# Antibody Fv variants against a DUF86 domain-containing protein

The target was a DUF86 domain-containing protein from Bacteroidota: MRDERVYMQDIIESIELIFNYIGEKTEFEFSQNLLIQDAVYRSFEIIGEATANLSEEFRQKYPEVEWRLMRAMRNKLAHEYFGISSQTIYNTVQQNLPVLLTKLRHIYLSL

The starting Fv, numbered sequentially along each chain: VH: QITLKESGPTLVKPTQTLTLTCTFSGFSLSKPTIDVSWIRQPPGKALEWLALILFNNDKHNNPSLKSRLTVTKDTSKNQVVLTMTNMDPVDTATYYCARVTYTGSLNYWGQGTLVTVSS VL: DIQMTQSPSSLSTSVGDRVTITCRASQGINIFVAWYQQKPGKAPKLLIYEADKLQSGVASRFSGSGSGTDFTFTISSLQPEDVATYFCQQVKDYPQTFGQGTKLEIK

Modelled complex:
């Protein structure tokens, strides 16, 4: 599906950008760099928006992907920006995004 | 700036084991976005895909080379290692490592290292 | 294994000419083909990915098209620096095989 491929590209590339922005920074170094934190936040917004644009049928076809996590992070950031610590963002990137990226890449190559 | 560089012996005797190292600069292999492929090219001939190691450590070897190939990575040294057993003169080639994108393309290549297999 | 049959094997043409190189996959690979340029003594350079997308930093005279099994690589106006060997590669399935190459020369 052409449109779905475009949204998947947006998601995958945004995840890759998050890893590039953080680079080799420790959690402490990330906490001290508000510019990088803002860049990571914007990338999560793009991921959430692209996920919302995927059809429900497409998302149901791939239940192995935690679509709710991808949308929940966007919604959490939009609602609780002032209450979300840099530690929470950093841990989400380190713990959740690698497995998600693996699943998304497999799907992408099948489209 | 991402760069890759192959290193290892340039001359190997038949039956010996070849070990080549691909060293990365400008990014870390601990990042979950880096997949690495090995490719070779005999002098004057076409490119041949050898192996791939994914960021999650999944591995794929060219079935024409069967169990001769082993690919590992050492994230602490920022290196990917190719081991090829039972070398033969037909294995004389330039060996490359390359970064594989999520679209499957090879967007960064090392300069290559020529390995000659002879007595 | 998916085979990539590239043609022609060599091509000699003039500066300013349009150059067309084709690849055929032995089975469907959707858009998952890449095109590379290789100059003597150097590593290949990625030009086109996903059949028709131009890699960053690559001149706009290079283009690609196709889907399924038939793919085309085009240089719209050949320049002297485009003398090289060109390879296609399928990246859909393992092993991710290359075409045999097309050696491009200027008359």
């Amino acid at each position: 599906m052409r449109d779905e491929r475009v949204y998947m590209q947006d998601i995958i590339e945004s995840i890759e950008l998050i890893f590039n922005y953080i680079g080799e920074k420790t959690e402490f170094e990330f906490s001290q760099n508000l510019l990088i934190q803002d860049a990571v936040y914007r990338s999560f917004e793009i991921i959430g928006e692209a996920t919302a644009n995927l059809s429900e049928e497409f998302r149901q076809k791939y239940p192995e992907v935690e679509w709710r996590l991808m949308r929940a992070m966007r919604n959490k950031l939009a609602h609780e920006y002032f209450g979300i610590s840099s530690q929470t963002i950093y841990n989400t990137v380190q713990q959740n995004l690698p497995v998600l990226l693996t699943k998304l890449r497999h799907i992408y190559l099948s489209l | 700036q991402i760069t890759l560089k192959e290193s290892g012996p340039t001359l190997v005797k038949p039956t010996q084991t070849l070990t080549l190292t691909c060293t990365f600069s400008g990014f870390s292999l601990s990042k979950p976005t880096i997949d690495v492929s090995w490719i070779r090219q005999p002098p004057g001939k076409a490119l041949e895909w050898l192996a791939l190691i994914l960021f999650n450590n999944d591995k794929h070897n060219n079935p024409s080379l069967k169990s001769r190939l082993t690919v590992t990575k050492d994230t602490s040294k920022n290196q990917v290692v190719l081991t090829m057993t039972n070398m033969d003169p037909v294995d004389t080639a330039t060996y490359y490592c390359a970064r594989v994108t999520y679209t499957g393309s090879l967007n960064y290549w090392g300069q290559g290292t020529l390995v000659t297999v002879s007595s | 294994d998916i085979q990539m049959t590239q043609s022609p094997s060599s091509l000699s043409t003039s500066v300013g000419d349009r150059v067309t190189i084709t690849c055929r996959a032995s089975q469907g690979i959707n858009i998952f083909v890449a095109w590379y340029q290789q100059k003597p003594g150097k590593a290949p350079k990625l030009l086109i990915y996903e059949a028709d997308k131009l890699q960053s930093g690559v001149a706009s005279r290079f283009s690609g098209s196709g889907s399924g099994t038939d793919f085309t690589f085009t240089i719209s106006s050949l320049q002297p620096e485009d003398v090289a060997t060109y390879f296609c590669q399928q990246v859909k399935d393992y092993p991710q095989t290359f075409g045999q190459g097309t050696k491009l020369e200027i008359k």

All structures and binding outcomes here were estimated by computation, and none was measured.

## Round 1

The starting design was the first reference. Heavy N56F replaced a CDR-H2 asparagine that only grazed target T102. The replacement was predicted to leave the Fv a poorer binder. The variant could not be placed reliably on the target; perhaps this edge had no room for a phenyl ring.

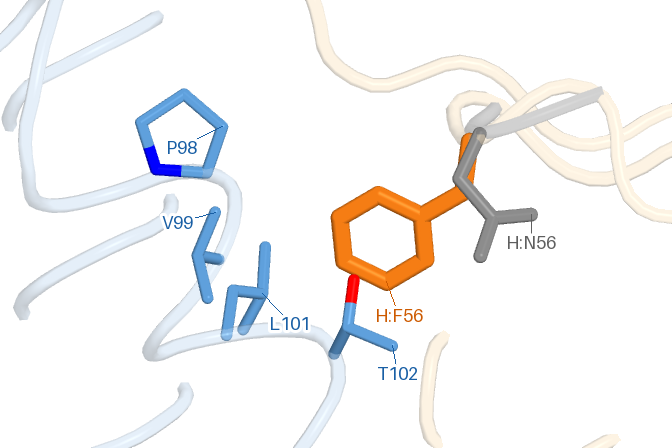
Heavy N56F overlaid on the reference pose, with the old side chain gray, the new one orange and target P98, V99, L101 and T102 blue. Throughout, dashed lines are the polar contacts of just the one model drawn; the text goes by what most predictions agree on, which may be fewer bonds.

## Round 2

Heavy T103M lengthened a CDR-H3 residue that brushed target Y108 and L109. In the prediction, it made the Fv stick less tightly. No dependable binding geometry emerged, so nothing suggested that methionine could exploit those hydrophobic neighbours.

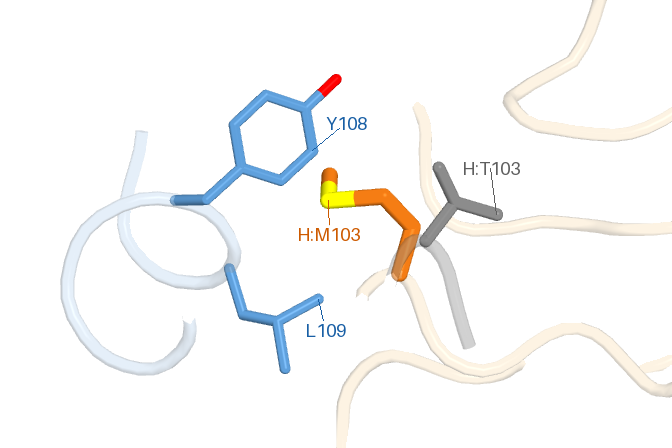
Heavy T103M overlaid on the reference pose beside target Y108 and L109.

## Round 3

Heavy T103E put an acid at the same spot beside target Y108 and L109. This variant was also computed to be a weaker binder. Its placement was uncertain, but both results suggested a preference for compact threonine over longer side chains.

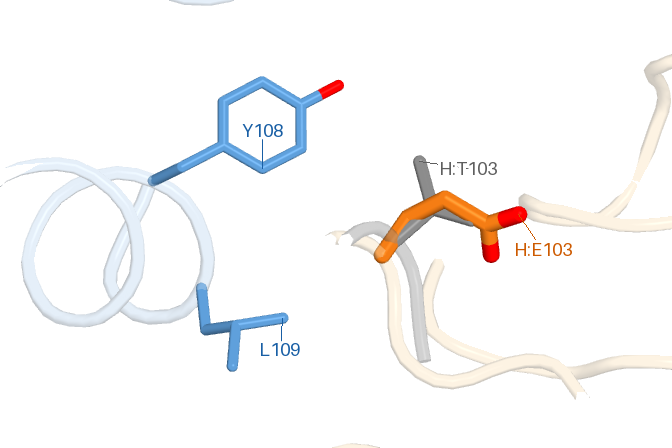
Heavy T103E beside target Y108 and L109.

## Round 4

Heavy P32Y and heavy G104E came together. The CDR-H1 proline rested on target F19 and P98, while the CDR-H3 glycine had no lasting target contact. The pair was expected to lower affinity. The complex was poorly defined, and since proline and glycine both shape loops, either replacement could have been responsible.

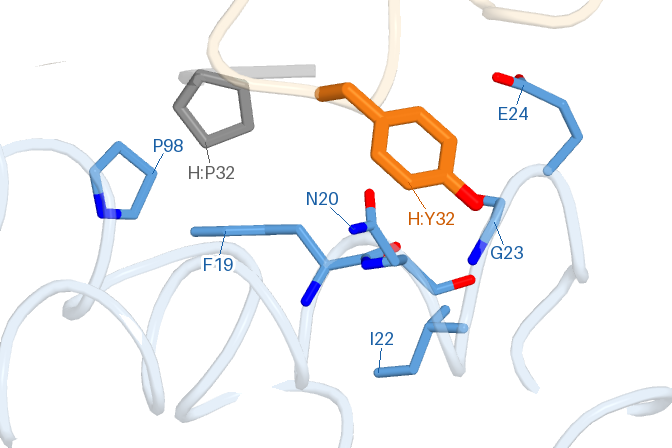
Heavy P32Y overlaid on the reference pose near target F19, N20 and P98.

## Round 5

Heavy F55N exchanged the CDR-H2 ring lying against target P98 and T102 for a small amide. With this change, the modelled interaction was undermined. No new contacts could be trusted, but asparagine probably could not cover that helix surface as phenylalanine had.

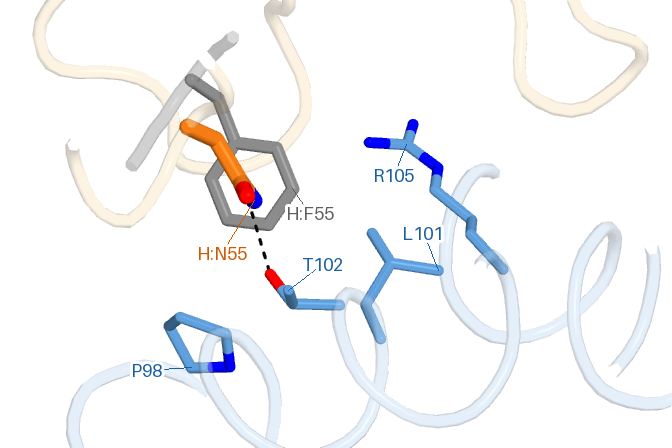
Heavy F55N with target P98, L101, T102 and R105.

## Round 6

Heavy F55E and heavy Y102E turned two aromatics into acids. The phenylalanine met target P98 and T102; the CDR-H3 tyrosine nestled among target Q9, I12, E13, R105 and Y108, hydrogen-bonding to E13. Against the reference, the pair was predicted to give a poorer binder. No clear arrangement emerged. Lost aromatic packing was a plausible cause, though the two effects could not be separated.

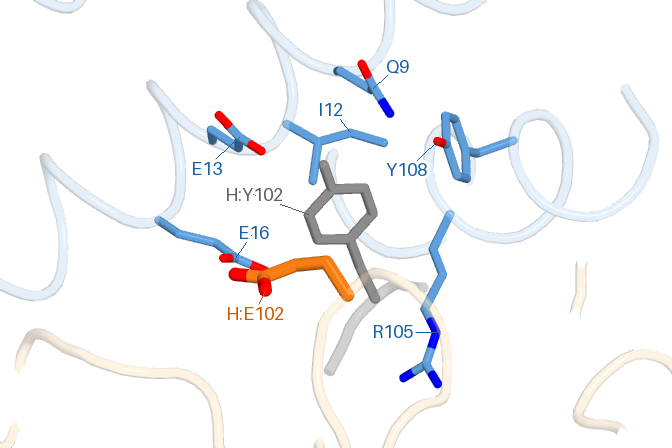
Heavy Y102E overlaid on the reference pose among target Q9, I12, E13, R105 and Y108.

## Round 7

Heavy S28L was paired with light F32I. The CDR-H1 serine scarcely reached target E24, and the CDR-L1 phenylalanine lay against target Y108 and L109. Together they made the modelled Fv stick more tightly, and it became the reference.

Heavy L28 now leaned on target E24, while light I32 touched only target L109. Heavy K31 lost its contact with target G23, and light K92 its hydrogen bond to the target L109 backbone. The leucine's longer reach may have helped, but neither replacement was tested alone.

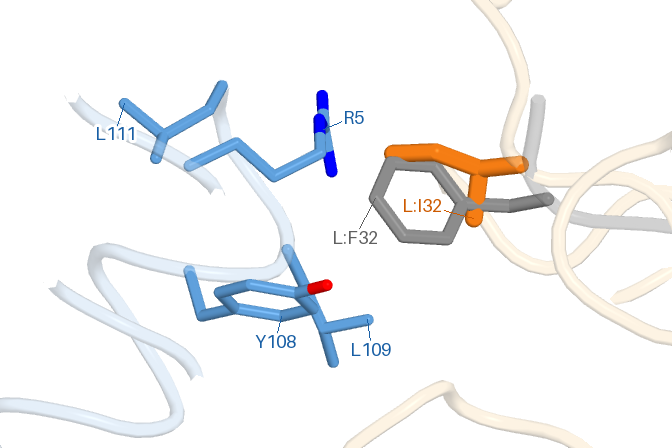
Light F32I with target R5, Y108, L109 and L111.

## Round 8

Heavy D35T replaced the CDR-H1 aspartate that formed a salt bridge with target R105. The variant was computed to be a much weaker binder than the reference. It had no convincing placement, plausibly because neutral threonine could not balance the arginine's charge.

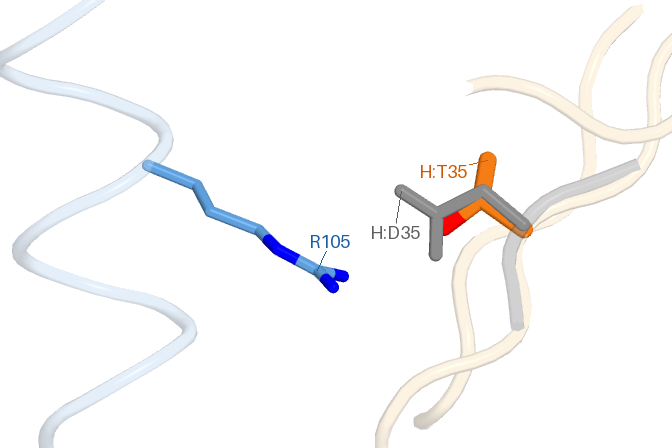
Heavy D35T overlaid on the reference pose opposite target R105.

## Round 9

Heavy T33G removed a CDR-H1 side chain that touched target E16 and F19, at a residue whose backbone hydrogen-bonded to target R105. The replacement was expected to raise affinity substantially and was carried forward.

Glycine kept the backbone bond. Heavy K31 gained packing against target F19 and a hydrogen bond to target N20, and light E50 gained a salt bridge with target R5. Removing the branched side chain probably let the Fv settle more favourably, even well away from this loop.

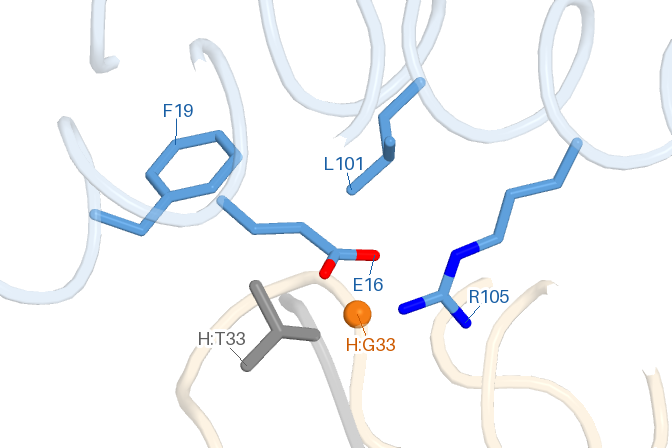
Heavy T33G with target E16, F19, L101 and R105.

## Round 10

Light K53H altered a CDR-L2 lysine in glancing contact with target Q9. Once it was made, the predicted interaction was weakened, and the lysine stayed. Histidine made no persistent target contact, but so marginal a difference did not really explain the result.

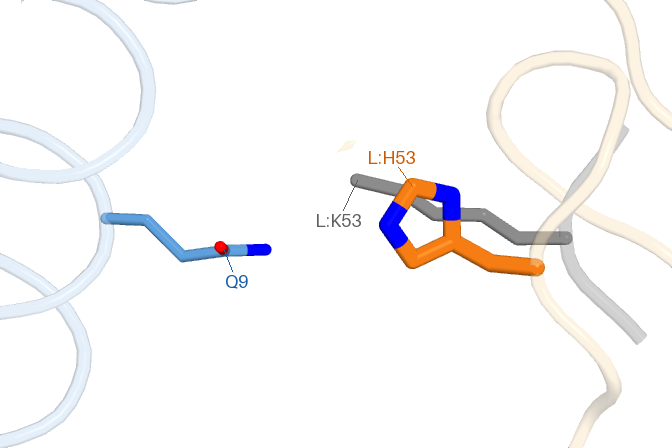
Light K53H near target Q9.

## Round 11

Heavy K31L replaced the CDR-H1 lysine that now lay against target F19 and hydrogen-bonded to target N20. It was predicted to leave the Fv a better binder, giving a new reference. Leucine gave up both contacts and sat against target G23. A nonpolar side chain may have suited the surface at this loop glycine, though the contacts alone did not account for the gain.

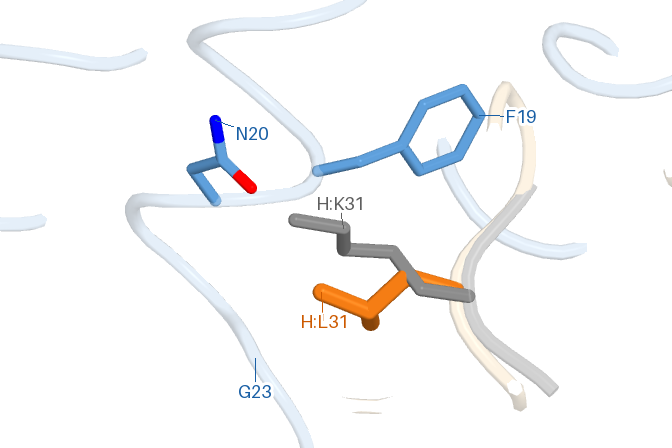
Heavy K31L with target F19, N20 and G23.

## Round 12

Heavy P32R changed the proline resting on target F19 and P98. In the prediction, this made the Fv stick far less tightly. Yet arginine kept both contacts and added a hydrogen bond to target Q94. The cost may have come from losing proline's restraint on the loop, which would also fit the earlier variant carrying tyrosine here.

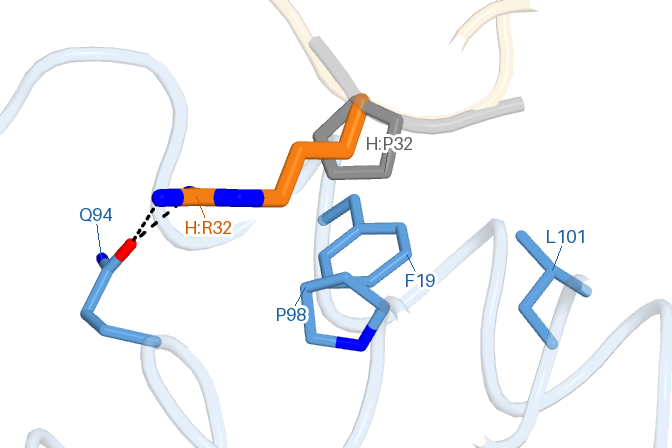
Heavy P32R with target F19, Q94, P98 and L101.

## Round 13

Heavy Y102R replaced the tyrosine that bridged target Q9, I12 and E13 on one helix and R105 and Y108 on another. This variant was computed to be a far weaker binder. Its contacts could not be assigned with confidence. Arginine might have paired with target E13, but this result and the earlier glutamate variant suggested that the site favoured an uncharged ring.

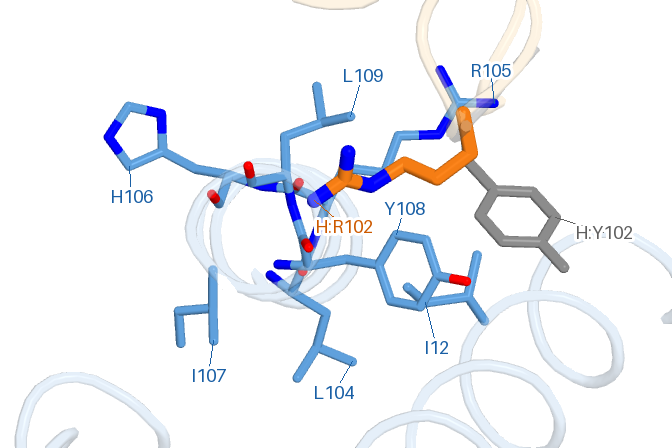
Heavy Y102R overlaid on the reference pose near target I12, R105 and Y108.

## Round 14

Heavy D35S put a small hydroxyl side chain in place of the acid paired with target R105. It was expected to lower affinity sharply. As with threonine, the complex was ill-defined, pointing to the missing charge as the likely problem.

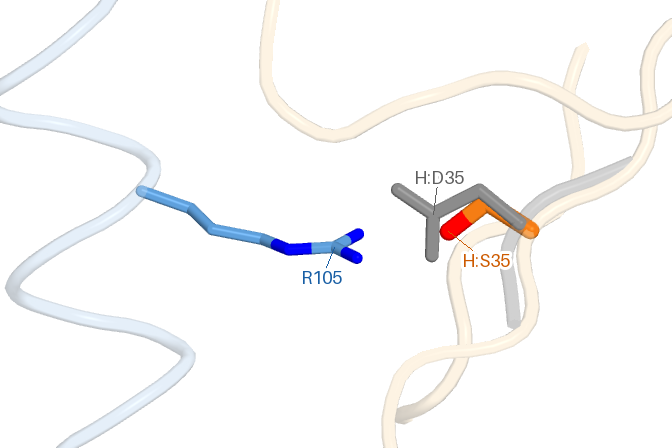
Heavy D35S overlaid on the reference pose opposite target R105.

## Round 15

Heavy F55V was combined with light E50A. The phenylalanine by now lay on target L101 and T102. The CDR-L2 glutamate formed a salt bridge with target R5, hydrogen-bonded to target Q9 and Y108, and rested against that tyrosine. With both replacements, the modelled interaction was severely undermined. No reliable geometry remained; reduced packing, lost polar bonds or both could have been the cause.

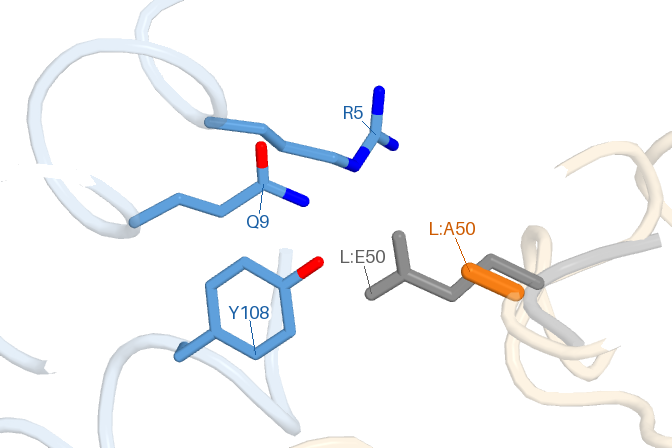
Light E50A with target R5, Q9 and Y108.

## Round 16

Light E50R reversed the charge of the glutamate engaging target R5, Q9 and Y108. Against the reference, it was predicted to give a much poorer binder. The Fv could not be positioned with any certainty. Like alanine, arginine lacked the carboxylate to accept those hydrogen bonds, and it probably also repelled target R5.

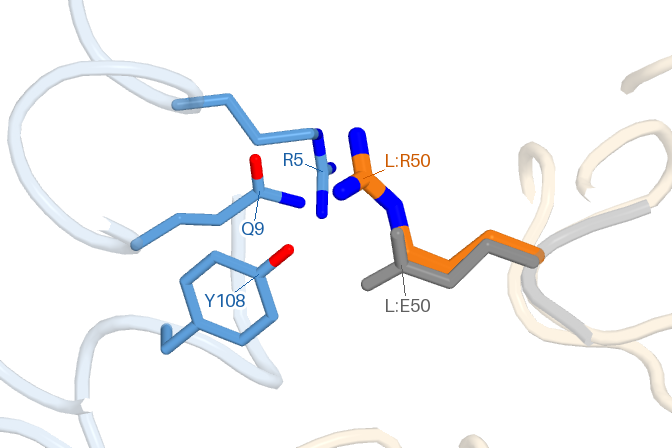
Light E50R overlaid on the reference pose with target R5, Q9 and Y108.

## Round 17

Light I32R introduced a positive charge where isoleucine touched target L109. It made the modelled Fv stick more tightly and entered the reference.

Arginine lay against target Y108 and L109 and hydrogen-bonded to the backbones of target Y108, L109 and L111. Carbonyls at a helix's C-terminal end often lack partners, so it probably served as a cap. That apparently outweighed both its closeness to the positive target R5 and the loss of light E50's salt bridge to that residue.

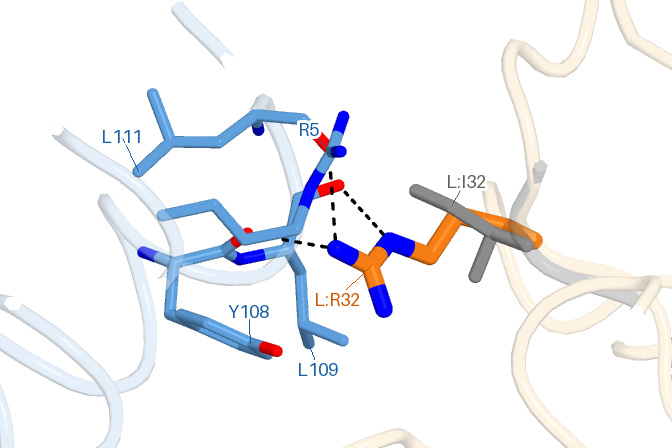
Light I32R with target R5, Y108, L109 and L111.

## Round 18

Light R32Y put a neutral ring in place of the arginine that sat near target R5 and bonded to the backbones of target Y108, L109 and L111. The variant was computed to be a weaker binder, so arginine stayed. Tyrosine retained only the backbone bond to target Y108 and packing against target L109. Its hydroxyl presumably could not cap the helix as fully as a guanidinium group.

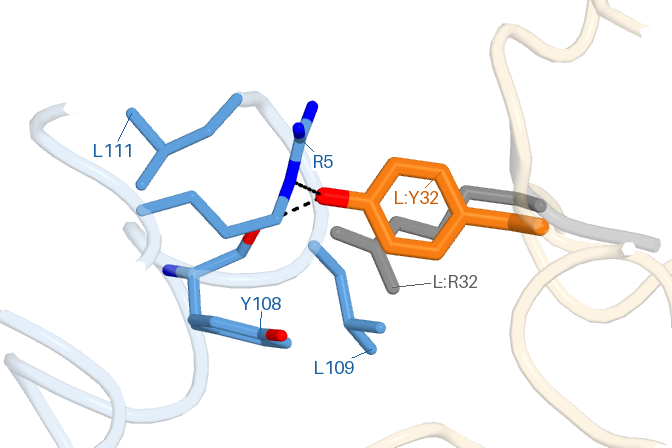
Light R32Y with target R5, Y108, L109 and L111.

## The final design and the target's preferences

The best design was that of round 17, carrying heavy S28L, K31L and T33G and light F32R. It was predicted to bind far better than the start, with a confidently modelled interface.

Its sequence was: VH: QITLKESGPTLVKPTQTLTLTCTFSGFLLSLPGIDVSWIRQPPGKALEWLALILFNNDKHNNPSLKSRLTVTKDTSKNQVVLTMTNMDPVDTATYYCARVTYTGSLNYWGQGTLVTVSS VL: DIQMTQSPSSLSTSVGDRVTITCRASQGINIRVAWYQQKPGKAPKLLIYEADKLQSGVASRFSGSGSGTDFTFTISSLQPEDVATYFCQQVKDYPQTFGQGTKLEIK

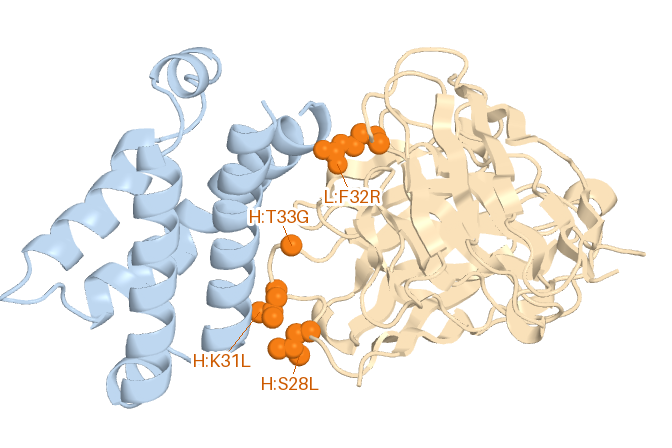
The whole final complex, with the target pale blue, the Fv pale orange and side chains that differ from the start as orange spheres.

The predictions favoured an acid at heavy 35 facing target R105, another at light 50 bonding to target Y108, and a tyrosine at heavy 102 spanning two target helices. They also preferred phenylalanine at heavy 55 against target L101 and T102, and arginine at light 32 donating hydrogen bonds to the target's C-terminal backbone. In CDR-H1, the favoured combination was proline at heavy 32, glycine at heavy 33 and leucine at heavy 31; leucine at heavy 28 was supported only as part of a pair.

The predictions argued against removing either acid, making either heavy-chain aromatic small or charged, replacing the proline, enlarging heavy N56 or T103, or putting histidine at light 53. Extra contacts alone were a poor guide to what this target favoured: side-chain chemistry and, probably, loop shape mattered more.